User: What surface does the binder cover on this Escherichia coli ProQ/FinO domain-containing protein? Here are the sequences.

Target: MLLPVKKKKKRRRFPRQPHWTHEFTHDCVEKVKSLFPHLRAEGGGFLPLKIGITNDFAAFLTEHPETELTLDEWSCAISCITTRQVYLQRTAVAGIPRYGLDGLPAGQVSECDALNARRWLAVREQQKLKMKTMQEQSASTEKTER

Starting minibinder: EYENLSDEELMELMFEIMMDQYGRRYGEEEARRMFRRFERAYEEMSEEEFFEEFFDFFGRYFRRY

Folding the sequences together gives this model.
């Protein structure tokens, strides 16, 4: 922890795809919504998706080369969609059906997946609580280091 | 829905996520190594940056979909 400061500028600690900006991600999600409106859920976000649906999309692209959504854009959108709070809440219950690219049921949320979703929800809630606390401390004072 | 967790409780929760998703794919030894990187990051980064990195890592690299 001490050493990286001496020789070079701070680097990203974990790999990223730099072109997946917030704006790019938003556009990708909108494209998926437009192409697959039947996968959208009432109340916002998406229905629980089939495990392996990305392979189905790849096959879809080979049969529909005119599609204006690349595999990279799909991956970006799915990464965002499946980590949103509303999606995690929807998948936190085992036995809930998953839906394939065609909109038909394809598997279910397993007990393990539901447990994992509940863990992610807990992390999301802690993120919110800690951010709220930091904002309140900054608003009242501007001294202590974080 | 949730109460404020201690740092230890939060790290335990994130460890469970790491083992379930990363460990299942790459093995427990690799998952423990990766988790130690996140533990160190938690101490070195702002909390805002840390959570963004954690979610981004899993959202970008561990798509079961």
């Amino acid at each position: 922890m001490l050493l990286p400061v001496k020789k070079k500028k701070k680097r990203r600690r974990f790999p990223r795809q730099p072109h997946w900006t917030h704006e790019f991600t938003h556009d990708c999600v909108e494209k998926v919504k437009s192409l697959f409106p039947h996968l959208r859920a009432e109340g916002g976000g998406f229905l629980p998706l089939k495990i392996g649906i990305t392979n189905d999309f790849a096959a879809f692209l080979t049969e529909h080369p005119e599609t204006e959504l690349t595999l990279d854009e799909w991956s970006c959108a799915i990464s965002c969609i499946t980590t949103r709070q509303v999606y995690l809440q929807r998948t936190a219950v085992a036995g809930i059906p998953r839906y394939g690219l065609d909109g038909l049921p394809a598997g279910q949320v397993s007990e393990c997946d539901a447990l994992n979703a509940r863990r992610w929800l807990a992390v999301r809630e802690q993120q919110k609580l800690k951010m709220k606390t930091m904002q309140e401390q900054s608003a009242s004072t501007e001294k202590t280091e974080r | 829905e949730y109460e404020n967790l201690s740092d230890e409780e939060l790290m335990e929760l994130m460890f469970e996520i790491m083992m379930d998703q990363y460990g299942r794919r790459y093995g427990e030894e690799e998952a423990r190594r990766m988790f130690r990187r996140f533990e160190r990051a938690y101490e070195e980064m702002s909390e805002e940056e840390f959570f963004e990195e954690f979610f981004d890592f899993f959202g970008r690299y561990f798509r079961r979909y």

Model: It covers a helical face of the target from Asn116 to Met134, a loop around Phe14, and a pocket lined by Leu49, Ile53, Ile78 and Tyr87. All structures and binding outcomes here are computed, not measured.

User: Take leucine in place of Ile17 and methionine in place of Phe58. Both old residues touch the target's Trp120, and Ile17 also meets Arg119.

Model: The mutant scores level with the start, which remains the working design. Both replacements keep those contacts, and Leu17 adds the target's Asn116.

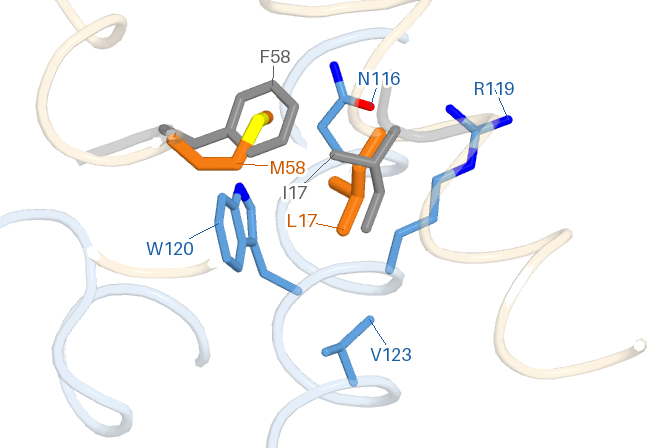
Leucine in place of Ile17 and methionine in place of Phe58 near Arg119 and Trp120, with old side chains gray, new ones orange and target residues blue. Dashes in these pictures mark polar contacts in a single prediction; a bond that most other predictions lack is treated as absent in the text.

User: What about leucine in place of Phe38, which lies against the target's Phe14, and tyrosine in place of Phe51, which covers its Val123, Gln127 and Lys130?

Model: This underperforms in silico, and no reliable bound arrangement emerges. Either the lost ring or the added hydroxyl could be responsible.

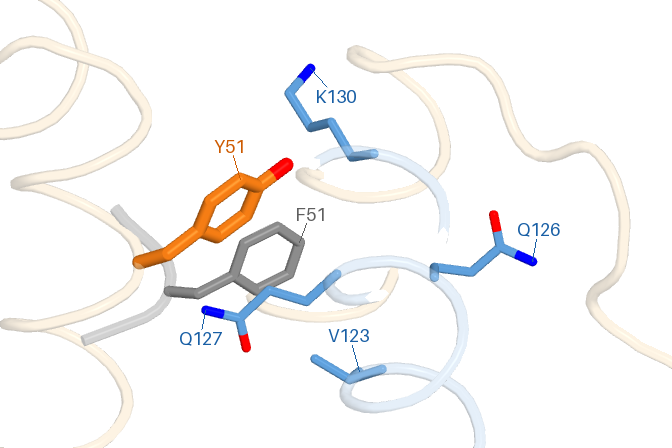
Tyrosine in place of Phe51, with the target's Val123, Gln127 and Lys130.

User: Asp7 forms a salt bridge with the target's Lys130. Does asparagine in place of Asp7 matter?

Model: The score is about unchanged. Asn7 hydrogen-bonds to the same lysine, so the charge seems dispensable.

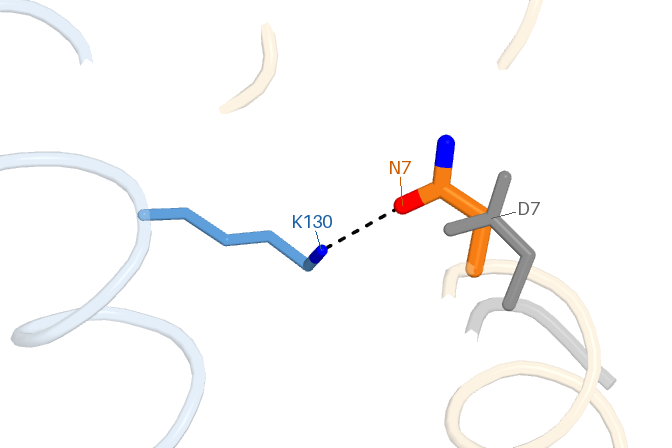
Asparagine in place of Asp7, beside the target's Lys130.

User: And glutamate in place of Asp56, which pairs with the target's Arg16?

Model: It ties in the prediction. Glu56 only grazes Arg16, while the binder's Glu53 gains a salt bridge to the target's Arg13, perhaps compensating.

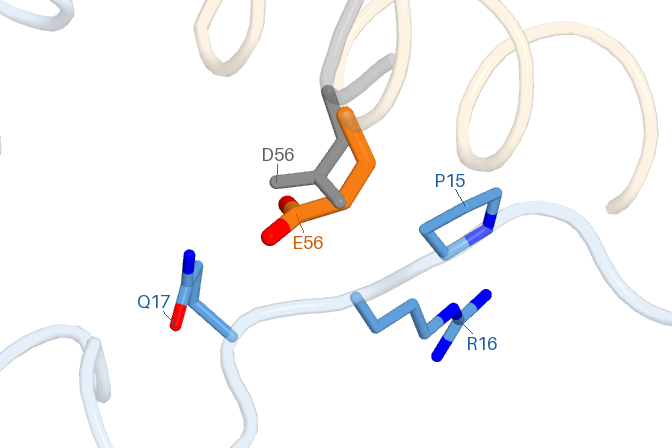
Glutamate in place of Asp56, near the target's Arg16 and Gln17.

User: Consider isoleucine in place of Leu13, which touches the target's Arg119, Ala122 and Val123, with leucine in place of Arg40, which has no stable target contact.

Model: The pair comes out ahead in the prediction and becomes the working design. Ile13 keeps only Arg119, and Leu40 stays off the interface. The binder's Leu10 gains the target's Val123, and its Gln21 bonds to Asn116. The helix may sit better, but this mutant cannot separate the replacements.

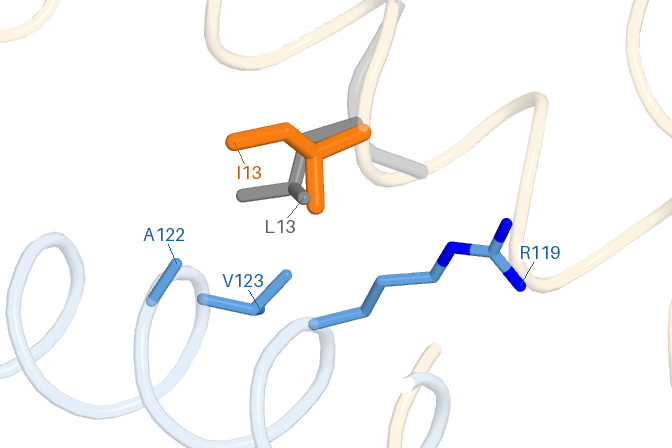
Isoleucine in place of Leu13, facing the target's Arg119, Ala122 and Val123.

User: How about aspartate in place of Asn4, which brushes the target's Gln126 and Leu129, and glutamate in place of Met14, which rests on its Val123?

Model: That scores far below the working design, with no dependable pose. Burying a charge against valine is a plausible cause, though Asp4 may contribute.

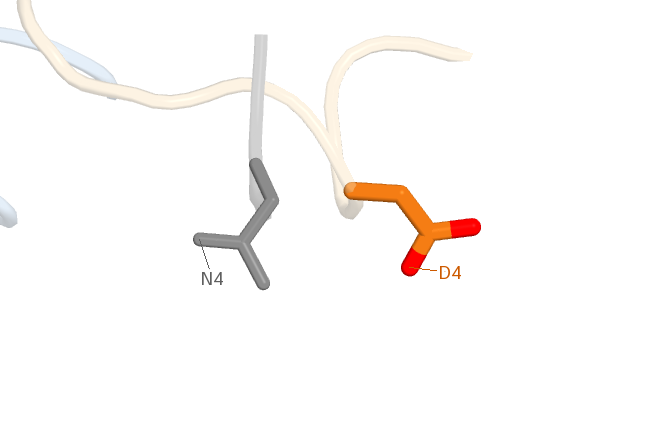
Aspartate in place of Asn4, laid onto the earlier pose, with no target residue close enough to draw.

User: The backbone of Gly59 hydrogen-bonds to the target's Ser79. What does proline in place of Gly59 do?

Model: It is inferior by the score. Pro59 touches the target's Thr83, but the Ser79 bond disappears. Proline lacks a backbone NH and probably strains the third helix.

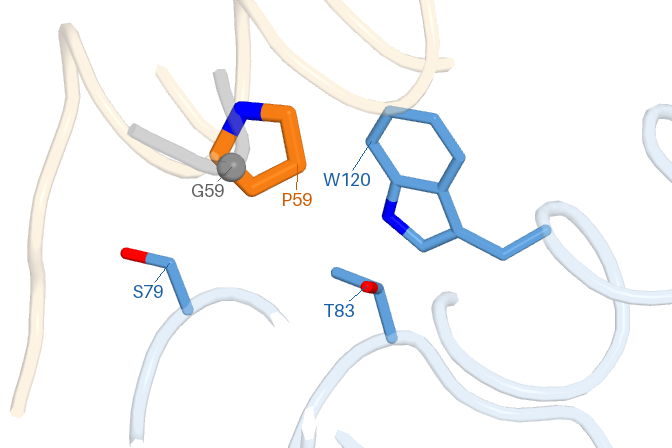
Proline in place of Gly59, near the target's Ser79 and Thr83.

User: What of tyrosine in place of Phe57, which has no lasting target contact, and tyrosine in place of Arg63, which skims the target's Ser75?

Model: The mutant comes out behind in the prediction. Tyr57 reaches the target's Phe14 and Tyr63 holds nothing steadily, which leaves the decline unexplained.

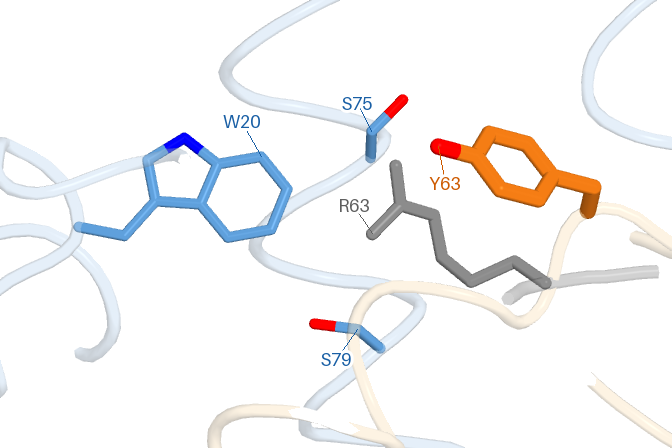
Tyrosine in place of Arg63, with the target's Trp20, Ser75 and Ser79.

User: Take leucine in place of Glu48, which touches the target's Met131, and alanine in place of Tyr65, which fills the pocket and hydrogen-bonds to its Tyr87 and Arg98.

Model: It underperforms heavily in silico and yields no trustworthy pose. An emptied pocket is the likeliest reason, although Leu48 is not tested separately.

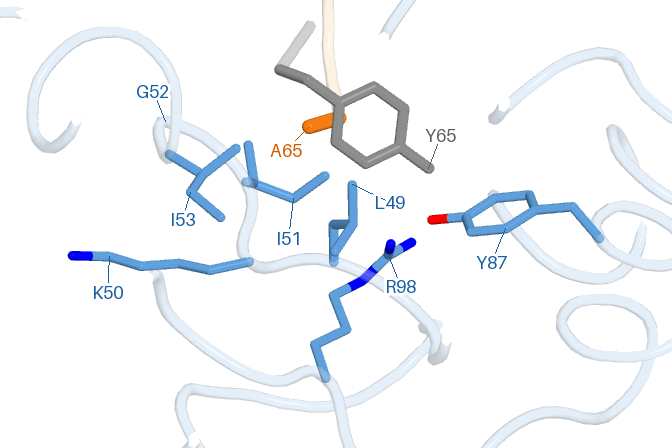
Alanine in place of Tyr65, laid onto the earlier pose among the target's Leu49, Ile53, Tyr87 and Arg98.

User: And tryptophan in place of Tyr65, in that same pocket?

Model: It scores about even, so tyrosine stays. Trp65 loses the bonds to the target's Ile53, Thr54 and Tyr87 but still contacts Leu49, Ile53, Ile78 and Thr82. Aromatic bulk may matter more than those particular bonds.

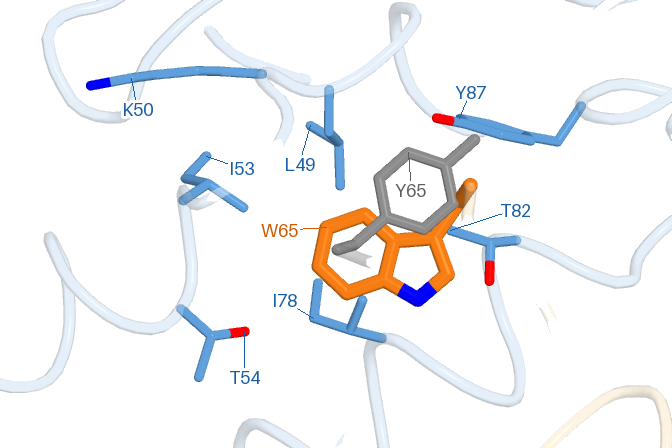
Tryptophan in place of Tyr65 near the target's Leu49, Ile53 and Ile78, with the old binder laid onto the new pose.

User: Glu47 forms a salt bridge with the target's Lys130, which Phe51 also touches. What about asparagine in place of Glu47 with tyrosine in place of Phe51?

Model: This scores below the working design. Asn47 hardly reaches Lys130, and Tyr51 keeps only the target's Val123 and Gln127. Both losing mutants with Tyr51 cast suspicion on its hydroxyl, though neither isolates it.

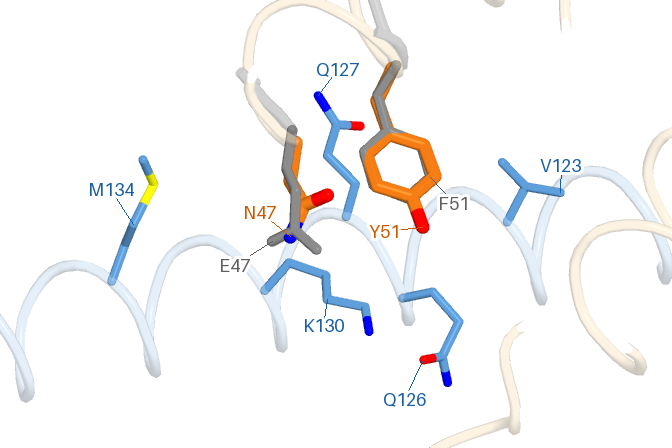
Tyrosine in place of Phe51 and asparagine in place of Glu47, near the target's Val123, Gln127 and Lys130.

User: What does methionine in place of Phe58 do alone, against the target's Trp120?

Model: It outperforms the working design in silico and is carried forward. Met58 keeps Trp120, the binder's Phe54 lets go of it, and its Arg64 is no longer close to the target's like-charged Arg98. A flexible chain may fit the indole better. The earlier tie included Leu17 and a different background, either of which could mask a gain.

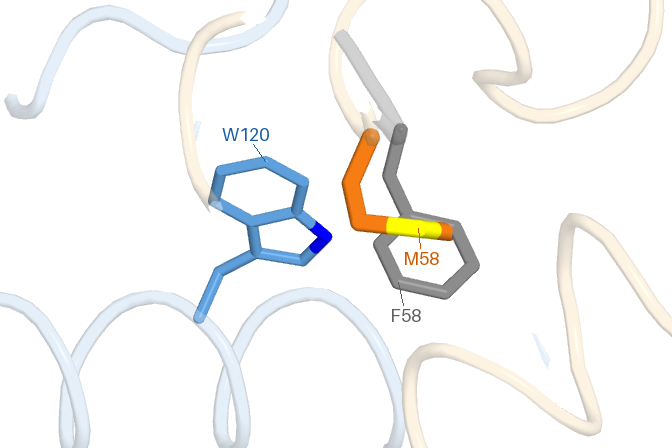
Methionine in place of Phe58, beside the target's Trp120.

User: And methionine in place of Phe62, which sits against the target's Thr82?

Model: The prediction puts it behind. Met62 trades Thr82 for the target's Trp120, and the binder's Tyr65 loses side-chain packing with Ile53. A ring here may help seat the tail.

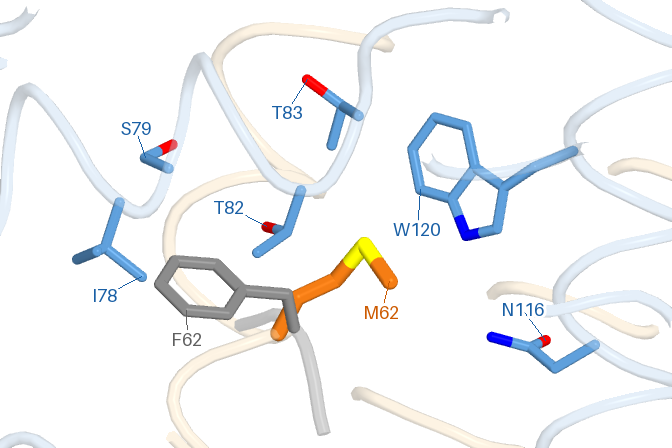
Methionine in place of Phe62, with the target's Thr82 and Trp120.

User: Consider phenylalanine in place of Arg24, which grazes the target's Cys112, and tryptophan in place of Glu49, which has no regular target contact.

Model: The mutant is far inferior by the score. Phe24 finds no partner, Trp49 meets the target's Lys10 and Arg13, and the binder's Gln21 loses its Asn116 bond. Removing an acid near that basic stretch might hurt, but the contacts hardly explain so large a fall.

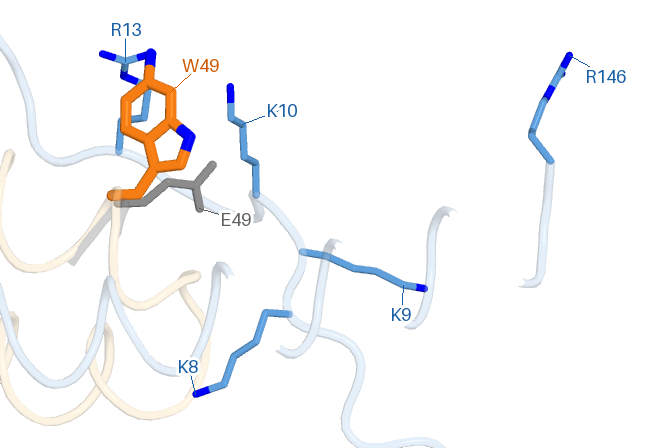
Tryptophan in place of Glu49, near the target's Lys10 and Arg13.

User: How about leucine in place of Asn4, at the fringe of the target's Gln126 and Leu129, with tyrosine in place of Phe62, against its Thr82?

Model: It scores much the same and is not kept. Leu4 contacts the target's Leu129 and Lys130, while Tyr62 holds Thr82 and adds Trp120, consistent with a ring suiting that position.

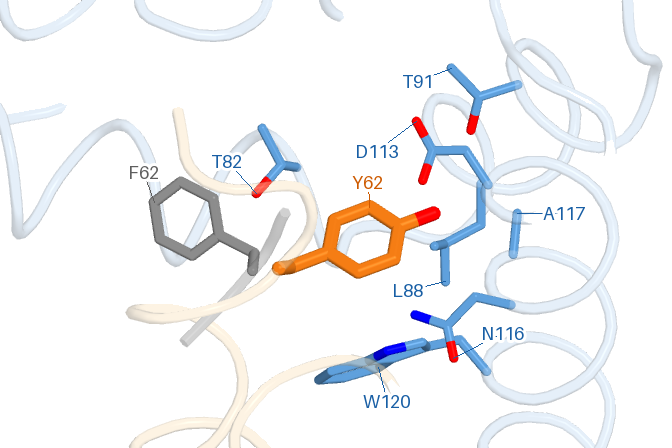
Tyrosine in place of Phe62, near the target's Thr82 and Trp120.

User: What about lysine in place of Glu1, which is free of the target, and leucine in place of Ile13, which touches the target's Arg119?

Model: That comes out far behind in the prediction. Lys1 stays free, and Leu13 regains the target's Ala122 and Val123. The binder's Arg64 again nears the target's Arg98, and extra positive charge may suit this basic target poorly, but the cause is uncertain.

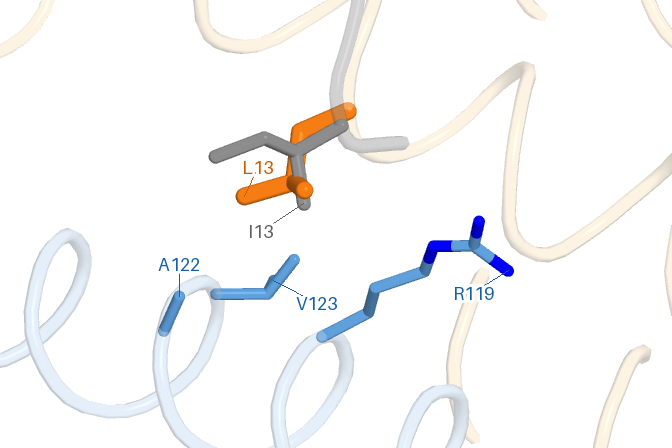
Leucine in place of Ile13, with the target's Arg119, Ala122 and Val123.

User: Take leucine in place of Glu47, the salt-bridge partner of the target's Lys130, and tryptophan in place of Phe54, now without a steady target contact.

Model: This is superior by the score and becomes the working design. Leu47 meets the target's Met134, while Trp54 lightly brushes Trp120 and Val123. The binder's Leu5 backbone and Leu10 pick up Lys130. Nonpolar packing may outweigh the lost salt bridge, though neither replacement is isolated.

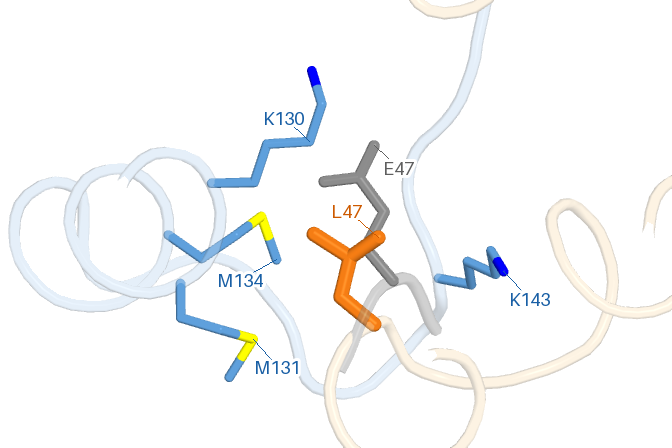
Leucine in place of Glu47, near the target's Lys130 and Met134.

User: Ile13 now touches the target's Arg119 and Ala122. What does leucine in place of Ile13 do alone?

Model: It underperforms in silico. Leu13 adds the target's Val123, but the binder's Tyr2 loses the target's Glu125. Isoleucine's shape probably seats the helix better, which fits both earlier mutants at this position.

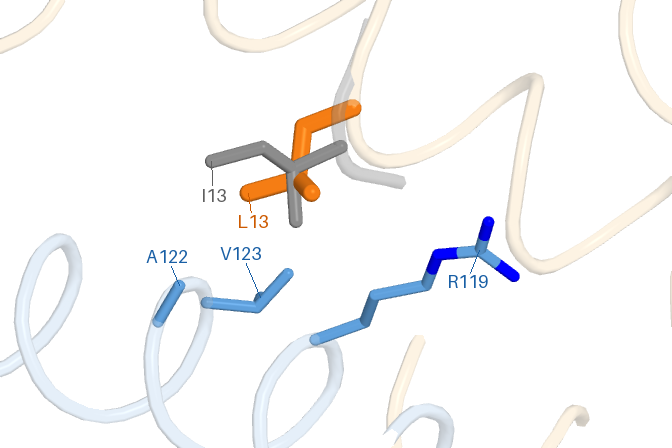
Leucine in place of Ile13, beside the target's Arg119, Ala122 and Val123.

User: And tyrosine in place of Phe38, against the target's Phe14, with asparagine in place of Phe51, against its Val123 and Gln127?

Model: The mutant scores far below the working design. Tyr38 keeps Phe14 and adds the target's Pro15. Asn51 hydrogen-bonds to Gln127 but abandons Val123, and the binder's Ile13 loses its target contacts. Losing the nonpolar ring at 51 may shift the interface, though Tyr38 could share the blame.

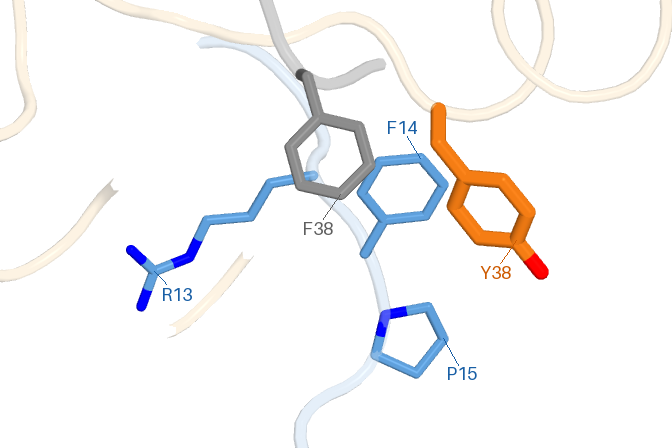
Tyrosine in place of Phe38 near the target's Phe14 and Pro15, with the old binder laid onto the new pose.

User: Which design is best overall?

Model: The one carrying Ile13, Leu40, Leu47, Trp54 and Met58. It scores far above the start, with a confidently predicted interface.

Final sequence: EYENLSDEELMEIMFEIMMDQYGRRYGEEEARRMFRRFELAYEEMSLEEFFEEWFDFMGRYFRRY

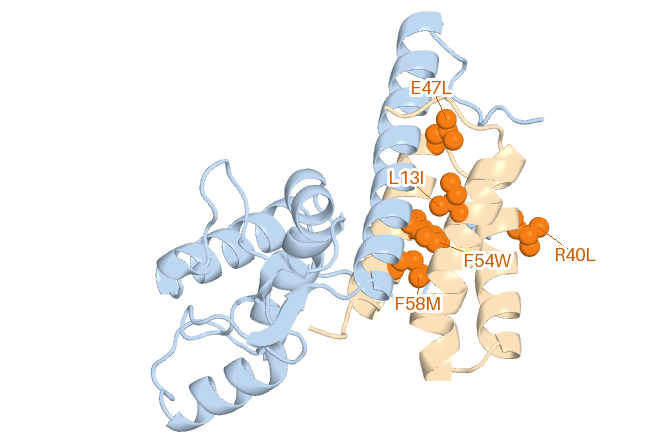
The final complex, with the target pale blue, the binder pale orange and side chains that differ from the start as orange spheres.

User: What does this target want from a binder?

Model: The predictions favor nonpolar cover along the target's helix: isoleucine at binder position 13 near Arg119, methionine at 58 against Trp120, and probably Met14 and Phe51 over Val123. Leu47 near the target's Met134 is favored together with Trp54. Aromatic rings appear to suit position 65 in the pocket, 62 by the target's Thr82, and 38 against its Phe14. The salt bridges from binder positions 7 and 56 look negotiable.

The predictions argue against proline at 59, leucine at 13 and methionine at 62. Less certainly, since these come from paired replacements, they disfavor a charge at 14, polar groups at 51 and a small residue at 65.